Designing a nanobody against a helical face of a DNA alkylation repair protein

The site on this DNA alkylation repair protein, from an Acidobacteriota bacterium, posed a problem of mixed chemistry. Its helices presented valines, leucines and alanines alongside glutamates and arginines, so a binder had to cover nonpolar surface while accommodating charges of both signs, which are costly to take out of water without a partner.

The target sequence, which may be one domain of the protein, was: MCFNLFDRTPHAWAKVTQWSSSKDEFVKRTAFALLWSLSVHDKRAGNEPFVQGLVLVERADDDERNFVKKAVNMALRAIGKRNRALNTAAVSVARRLAGSRNATARWVGKDALRETVGRSEETIKRPLTLSAMCCPSQTAPPTP

The starting nanobody was: EVQLVESGGGLVQAGGSLRLSCVASGISFDLDYMAWYRQPPGNERDWVATILYDTTLYADSVKGRFTVSRDNAKNTLYLQMNSLEPEDTATYYCWDLRNGIWGQGTLVTVSS

Predicted starting complex, target first:
């Protein structure tokens, strides 16, 4: 996995934080795609950085731009799949989002709850690709 | 604008208990994303526990001995520490994950 080398450095975590507040849709989407990739591939990291990732997910919960909200949802779900402790934490975040007055946050939370509560079926089947980070149009199948 | 003040540290014998408090002040404060860290003498800060909404997470070294809790009416985060061991000796800090703010710390010394 040629891109994963980048994912495993201190620079990757710094970029997640830096880019997650960007006004640019594709930069912000990339932040959460990177968070997703770290969640799936970084087997060495403990729980603490992913708890920080949940803070970033929640800060972005009202971003209605299609690529951002999908990346936020995917990152939330991936964090919840790492282990039992992070699953419990991700479910807590997802429950709060599902009760939000914001429609985007509700979607992010409700979709994540379908997967993360009680250990749902595996729903992330593809690694993050360079094209998904660079060319966000005509992307993955839509959600209902 | 948010300030965190820890208290409750002190000297305790091995096997003993202490309860640490972290009082938060400031506009828009909430206790939904809080953590405890500790810094043993001459070492880096280590994560101890996190409270995130209704979820608590613990470092393996403290599971079953430490309990994090909060009282939202008092804007106070607690760390109940039981069965203390000499390696628990450290300055304990509370941390606000949302605002990125540390408290001043409270020293816990566990003697054998």
């Amino acid at each position: 996995m040629c891109f994963n080398l980048f994912d495993r450095t201190p620079h990757a975590w710094a970029k997640v934080t830096q880019w997650s507040s960007s006004k640019d849709e594709f930069v912000k989407r990339t932040a959460f795609a990177l968070l997703w990739s770290l969640s799936v591939h970084d087997k060495r990291a403990g729980n603490e950085p992913f708890v920080q990732g949940l803070v970033l997910v929640e800060r972005a919960d009202d971003d209605e731009r299609n690529f951002v909200k999908k990346a936020v949802n995917m990152a939330l779900r991936a964090i919840g799949k790492r282990n039992r402790a992070l699953n419990t934490a991700a479910v807590s975040v997802a429950r709060r989002l599902a009760g939000s007055r914001n429609a985007t946050a509700r979607w992010v939370g409700k979709d994540a709850l379908r997967e993360t509560v009680g250990r749902s079926e595996e729903t992330i089947k593809r690694p993050l690709t360079l094209s998904a980070m660079c060319c966000p149009s005509q992307t993955a199948p839509p959600t209902p | 604008e948010v300030q965190l003040v820890e208290s409750g540290g002190g000297l305790v014998q091995a096997g003993g208990s202490l309860r640490l408090s972290c009082v938060a002040s400031g506009i828009s404060f909430d206790l939904d994303y809080m953590a405890w860290y500790r810094q043993p003498p001459g070492n880096e800060r280590d994560w101890v526990a996190t409270i995130l909404y209704d979820t608590t997470l613990y470092a393996d070294s403290v599971k079953g001995r430490f309990t994090v809790s909060r009282d939202n009416a008092k804007n106070t985060l607690y760390l109940q520490m039981n069965s203390l061991e000499p390696e628990d000796t450290a300055t304990y800090y509370c941390w606000d994950l949302r605002n990125g703010i540390w408290g001043q710390g409270t020293l816990v010394t566990v003697s054998s």

Residues were numbered sequentially along each chain, not by an antibody scheme. All structures and changes in binding described here were computed, and none was measured. Each round made substitutions in the parent, meaning the best design up to that point.

In the starting model, the binder's Y33 in CDR1, Y53 in CDR2 and R98 in CDR3 converged on target E58. Binder L52, L57 and L97 covered nonpolar parts of the helices, while the framework residues Y37 and W47 met target E48.

Round 1 changed T to A at position 55 and N to H at position 99, and computed binding went up. In CDR2, T55 had rested against target T88 and A89, hydrogen bonding to the T88 backbone and to S92. Alanine kept the packing without those bonds, which suggested that they were dispensable. Position 99 in CDR3 had no lasting contact before or after, so the contacts did not explain the gain. Both substitutions were carried forward.

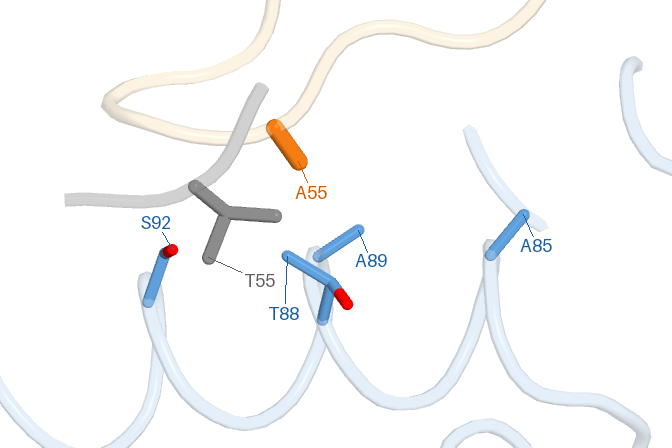
T to A at position 55 near target T88, A89 and S92, with the old side chain gray, the new one orange and target residues blue. Each close-up shows one of several predicted models, with close polar atoms joined by dashes; the discussion ignores those that don't recur across predictions.

In round 2, L to Q at position 52 with Y to R at position 53 was predicted to diminish binding sharply. The parent's L52 lay against target L54 and A89, while its Y53 hydrogen bonded to target E58 and lay along E58, S92, V93 and R96. The variant could not be placed reliably on the target. A polar amide on a nonpolar patch and a positive charge near target R96 were both plausible causes.

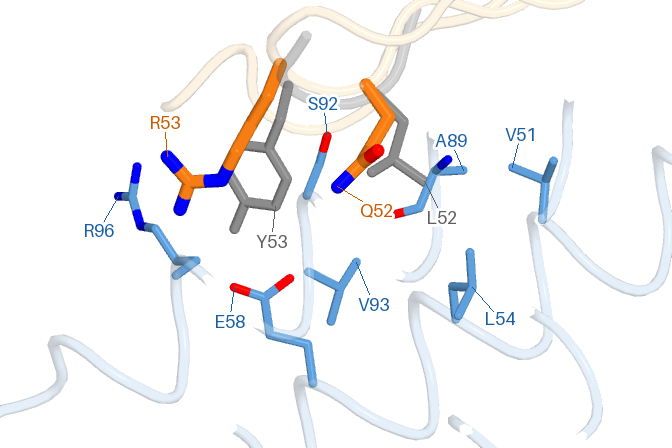
L to Q at position 52 and Y to R at position 53, overlaid on the parent's pose near target L54, E58, V93 and R96.

Round 3 substituted Y to R at both positions 33 and 53, and computed binding fell steeply. Binder Y33 had touched target V55 and, like Y53, hydrogen bonded to target E58. Although arginine can pair with glutamate, no dependable binding arrangement emerged. The substitution shared with round 2 cast suspicion on position 53, but left the effect of arginine at 33 unresolved.

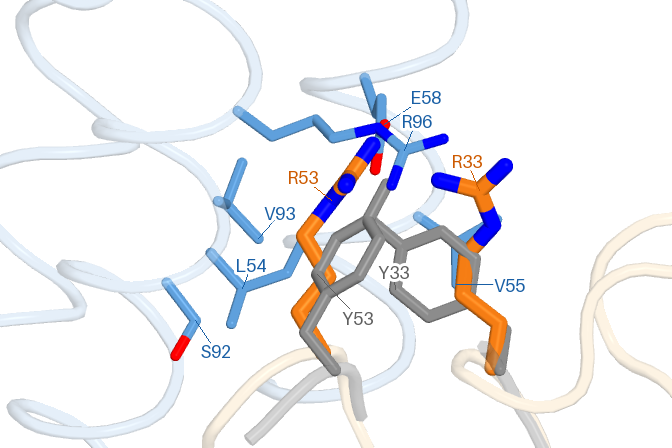
Y to R at positions 33 and 53, overlaid on the parent's pose near target V55, E58 and R96.

L to R at position 52 and Y to F at position 53, in round 4, were expected to hurt badly. The binder's placement again became uncertain. Phenylalanine preserved the ring but lacked the hydroxyl that had bonded to target E58, while arginine brought charge to the position facing target L54 and A89. Either could have accounted for the loss.

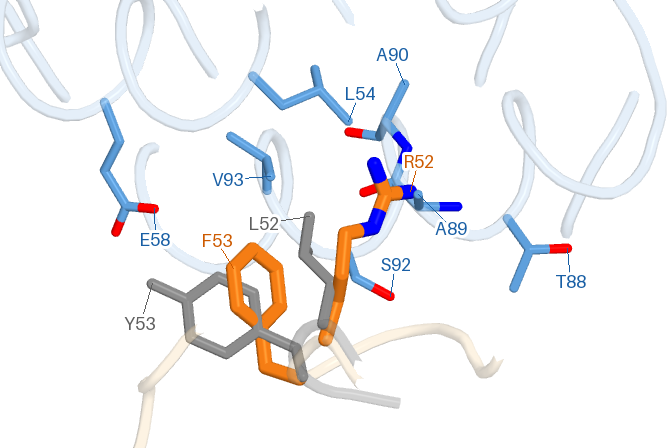
L to R at position 52 and Y to F at position 53, overlaid on the parent's pose near target L54, E58 and A89.

Round 5 paired Y to V at position 33 with D to Y at position 54, and computed binding went far down. No trustworthy model of the complex resulted. Valine may have been too short to replace the tyrosine's contacts with target V55 and E58. Binder D54 had only grazed target S92, but exchanging its small acidic side chain for a large ring could have disturbed CDR2.

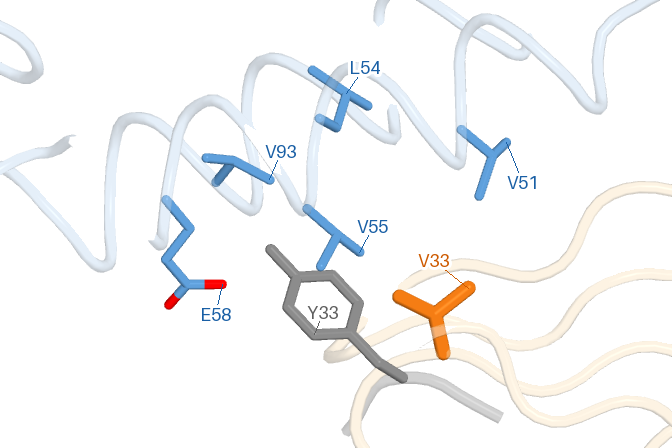
Y to V at position 33, with target L54, V55 and E58.

For round 6, Y to F at position 53 and R to Y at position 98 were predicted to diminish binding greatly. Together they removed the Y53 hydroxyl and the R98 charge, which had given target E58 a hydrogen bond and a salt bridge. The variant had no well-defined position on the target. Depriving that carboxylate of partners was a reasonable explanation, though the blame could not be divided.

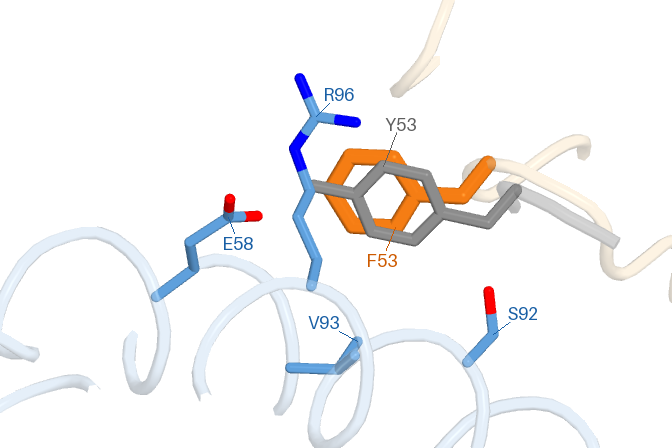
Y to F at position 53, with target E58, S92, V93 and R96.

Round 7 introduced Y to D at position 53 and L to R at position 57, a combination expected to hurt severely. Binder L57 had nestled among target N47, V51, A85 and L86, a largely nonpolar setting ill suited to arginine. Aspartate at 53 would probably have faced the like charge of target E58. Both readings rested on the parent, since the variant's modelled complex was unreliable.

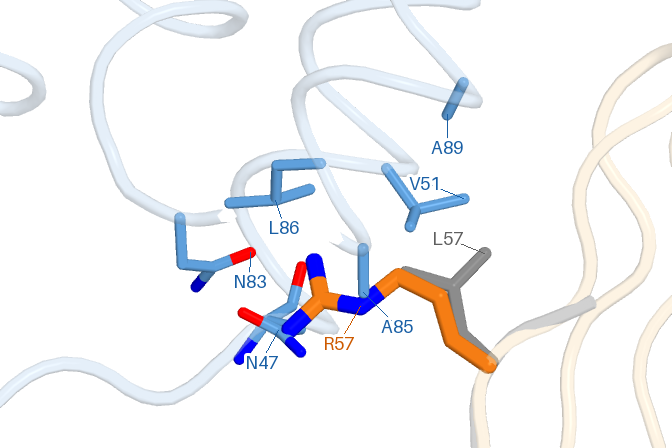
L to R at position 57, overlaid on the parent's pose near target N47, V51, A85 and L86.

Round 8 made a single substitution, Y to F at position 33, and computed binding stayed about level. Phenylalanine still lay against target V55 and E58 but could not hydrogen bond to the glutamate. The hydroxyl therefore appeared to add little, perhaps because binder Y53 and R98 already supplied polar partners. The parent was retained, with its tyrosine.

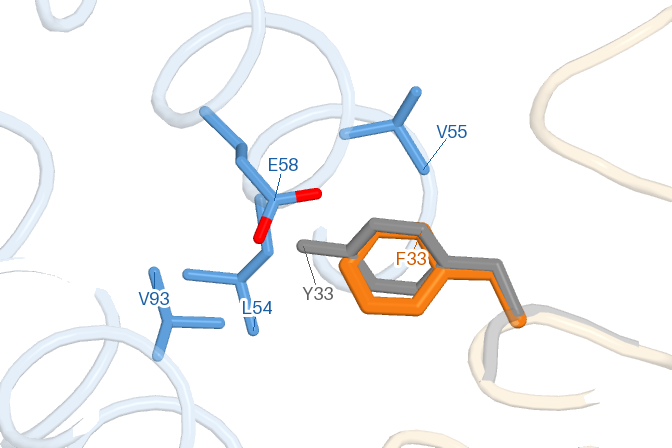
Y to F at position 33, with target V55 and E58.

With D to I at position 54 and L to I at position 97, round 9 sent computed binding sharply down. Binder position 54 still only brushed target S92, and position 97 in CDR3 still met target V55, so the contacts offered no explanation. Isoleucine branches next to the backbone and might have strained either loop, but that remained conjecture.

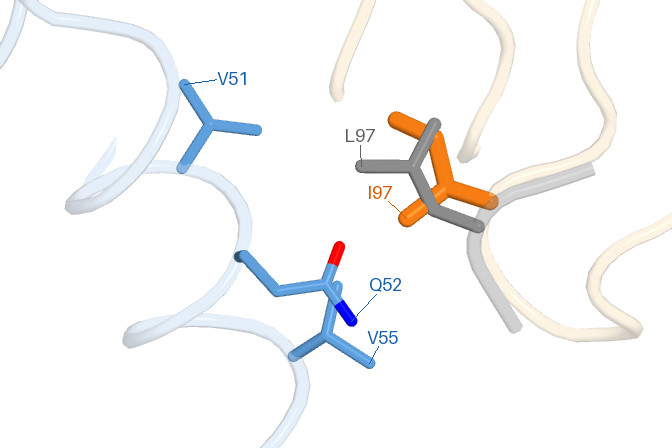
L to I at position 97, with target V51, Q52 and V55.

Round 10 combined Y to R at position 33 with G to R at position 100 and was predicted to boost binding. Binder R33 formed a salt bridge with target E58 in place of the tyrosine's hydrogen bond, while binder R98 lost its own bridge to that residue. Position 100 in CDR3, previously without a stable contact, now held a positive charge near target R59, which would ordinarily be unfavorable. The new salt bridge was thus the likelier source of the gain, although it was not tested alone. Unlike in round 3, R33 here had Y53 alongside it. This variant became the parent.

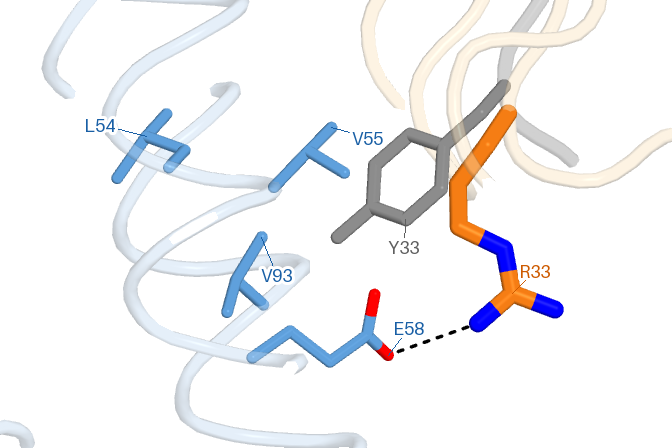
Y to R at position 33, with target L54, V55 and E58.

In round 11, R to T at position 33 and L to F at position 57 were expected to hurt greatly. The prediction no longer settled on a credible complex. Threonine could not reproduce the salt bridge with target E58, and a rigid phenyl ring may have fitted poorly where leucine had met target N47, V51 and A85.

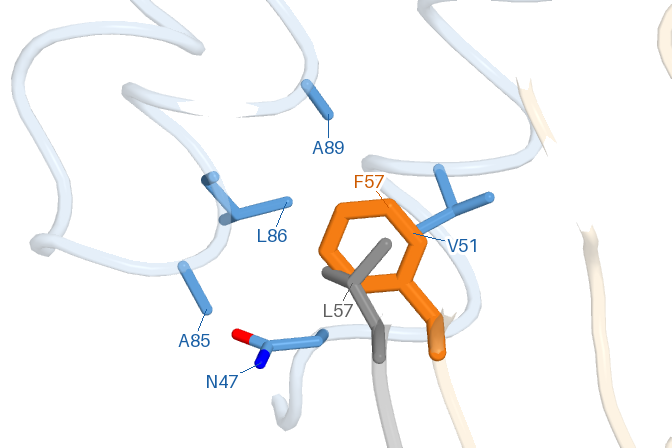
L to F at position 57, with target N47, V51 and A85.

Round 12 changed D to V at position 32 and R to D at position 33, and computed binding dropped far below the parent's. In CDR1, D32 had formed a salt bridge with target R96, which valine scarcely reached. The new D33 took over that pairing but sat close to the like charge of target E58. Binder Y53 also lost its hydrogen bond and packing with E58, and binder L52 parted from target V93. New contacts from binder D54 to target S92 and binder L57 to target A89 evidently did not compensate. The pattern suggested that an acid beside E58 unsettled the surrounding interface.

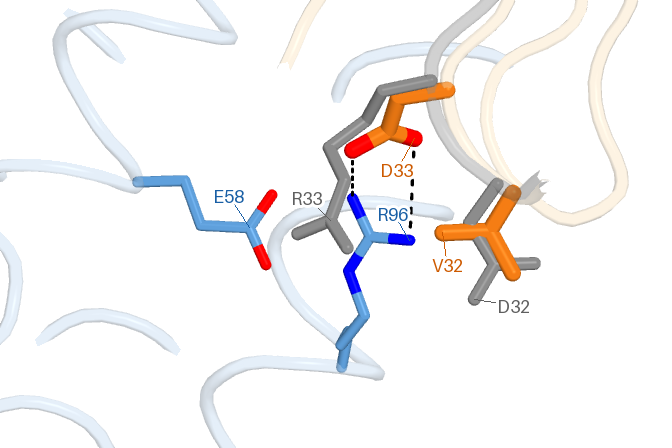
D to V at position 32 and R to D at position 33, with target E58 and R96.

D to L at position 54 and L to F at position 97, in round 13, were predicted to diminish binding substantially. Leucine at 54 remained at the fringe of target S92. Binder F97 kept the contact with target V55, added Q52 and made a backbone hydrogen bond to R59, while binder R98 lost its equivalent bond. The larger ring may have shifted CDR3, though the loss of D54, shared with rounds 5 and 9, was also a candidate.

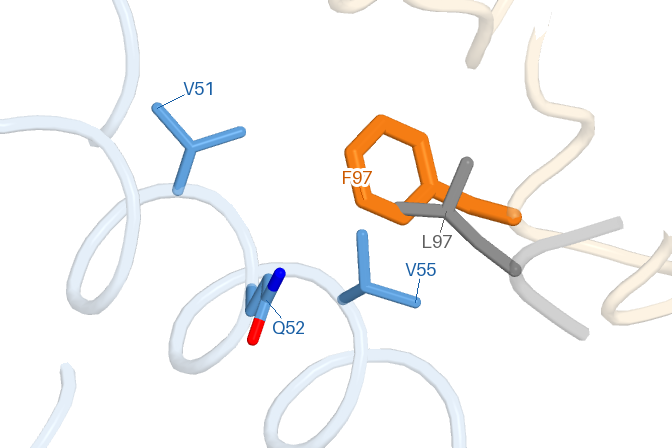
L to F at position 97, with target V51, Q52 and V55.

Round 14 changed only R to W at position 98, and computed binding rose. Since round 10, binder R98 had offered just a backbone hydrogen bond to target R59. Tryptophan preserved that bond and also spread against target V55, E58 and R59. The gain belonged to this substitution, probably because the broad indole covered both the valine and the carbon portions of the charged side chains. W98 joined the parent.

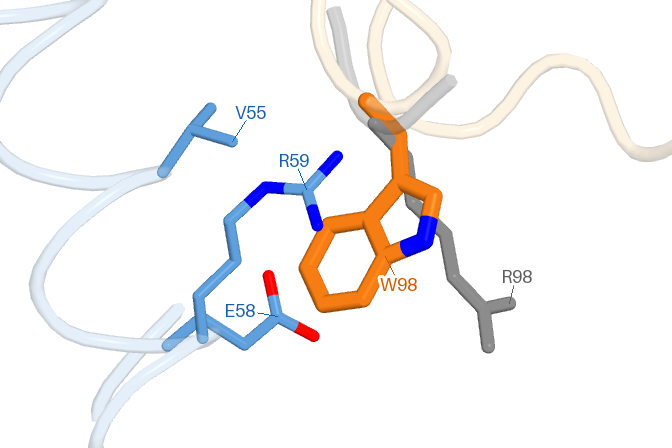
R to W at position 98, with target V55, E58 and R59.

Round 15 tried D to N at position 54 with A to I at position 55, which was expected to hurt. Asparagine made no persistent contact, and isoleucine met target T88 and A89 as alanine had. Nearby, however, binder Y53 lost its packing against target E58 and S92. Extra bulk at 55 may have displaced CDR2, or the loop may have depended on aspartate at 54. Neither substitution was kept.

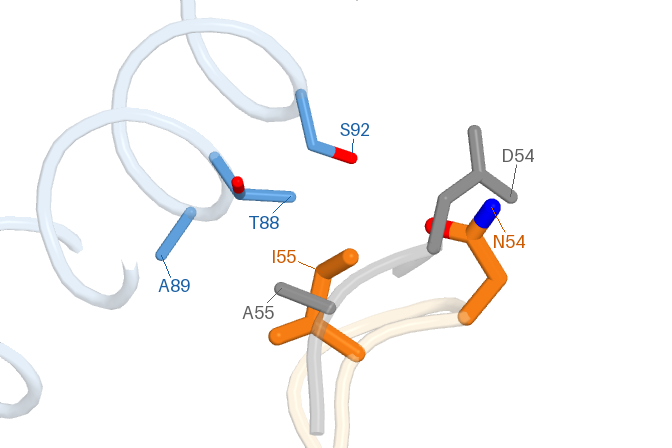
D to N at position 54 and A to I at position 55, with target T88, A89 and S92.

The best design was the one from round 14, carrying R33, A55, W98, H99 and R100. Its predicted binding was far better than that of the starting nanobody, and its interface was modelled with confidence.

Its sequence was: EVQLVESGGGLVQAGGSLRLSCVASGISFDLDRMAWYRQPPGNERDWVATILYDATLYADSVKGRFTVSRDNAKNTLYLQMNSLEPEDTATYYCWDLWHRIWGQGTLVTVSS

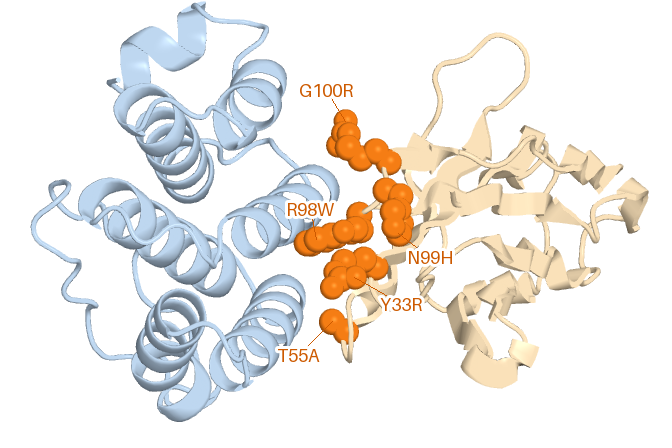
The whole final complex, with the target pale blue, the binder pale orange and side chains that differ from the start as orange spheres.

Overall, the predictions favored a binder that gave target E58 suitable polar partners and covered the nonpolar surface around it. That meant arginine at binder position 33 for the salt bridge, tyrosine at 53 to hydrogen bond with E58 and lie along target S92, V93 and R96, and, with R33 in place, tryptophan at 98 over target V55, E58 and R59. Leucines at binder positions 52, 57 and 97 and a small residue at 55 supplied further packing, along with T50 against target V51. Framework Y37 and W47, never varied, held target E48.

The predictions disfavored an acid or a short branched side chain at binder position 33, polar or charged replacements for the leucines at 52 and 57, and isoleucine or phenylalanine at 97. Every variant that replaced Y53, L57 or D54 also lost ground, even though D54 hardly touched the target. Because all these warnings came from paired substitutions, they marked changes to avoid until each had been examined alone.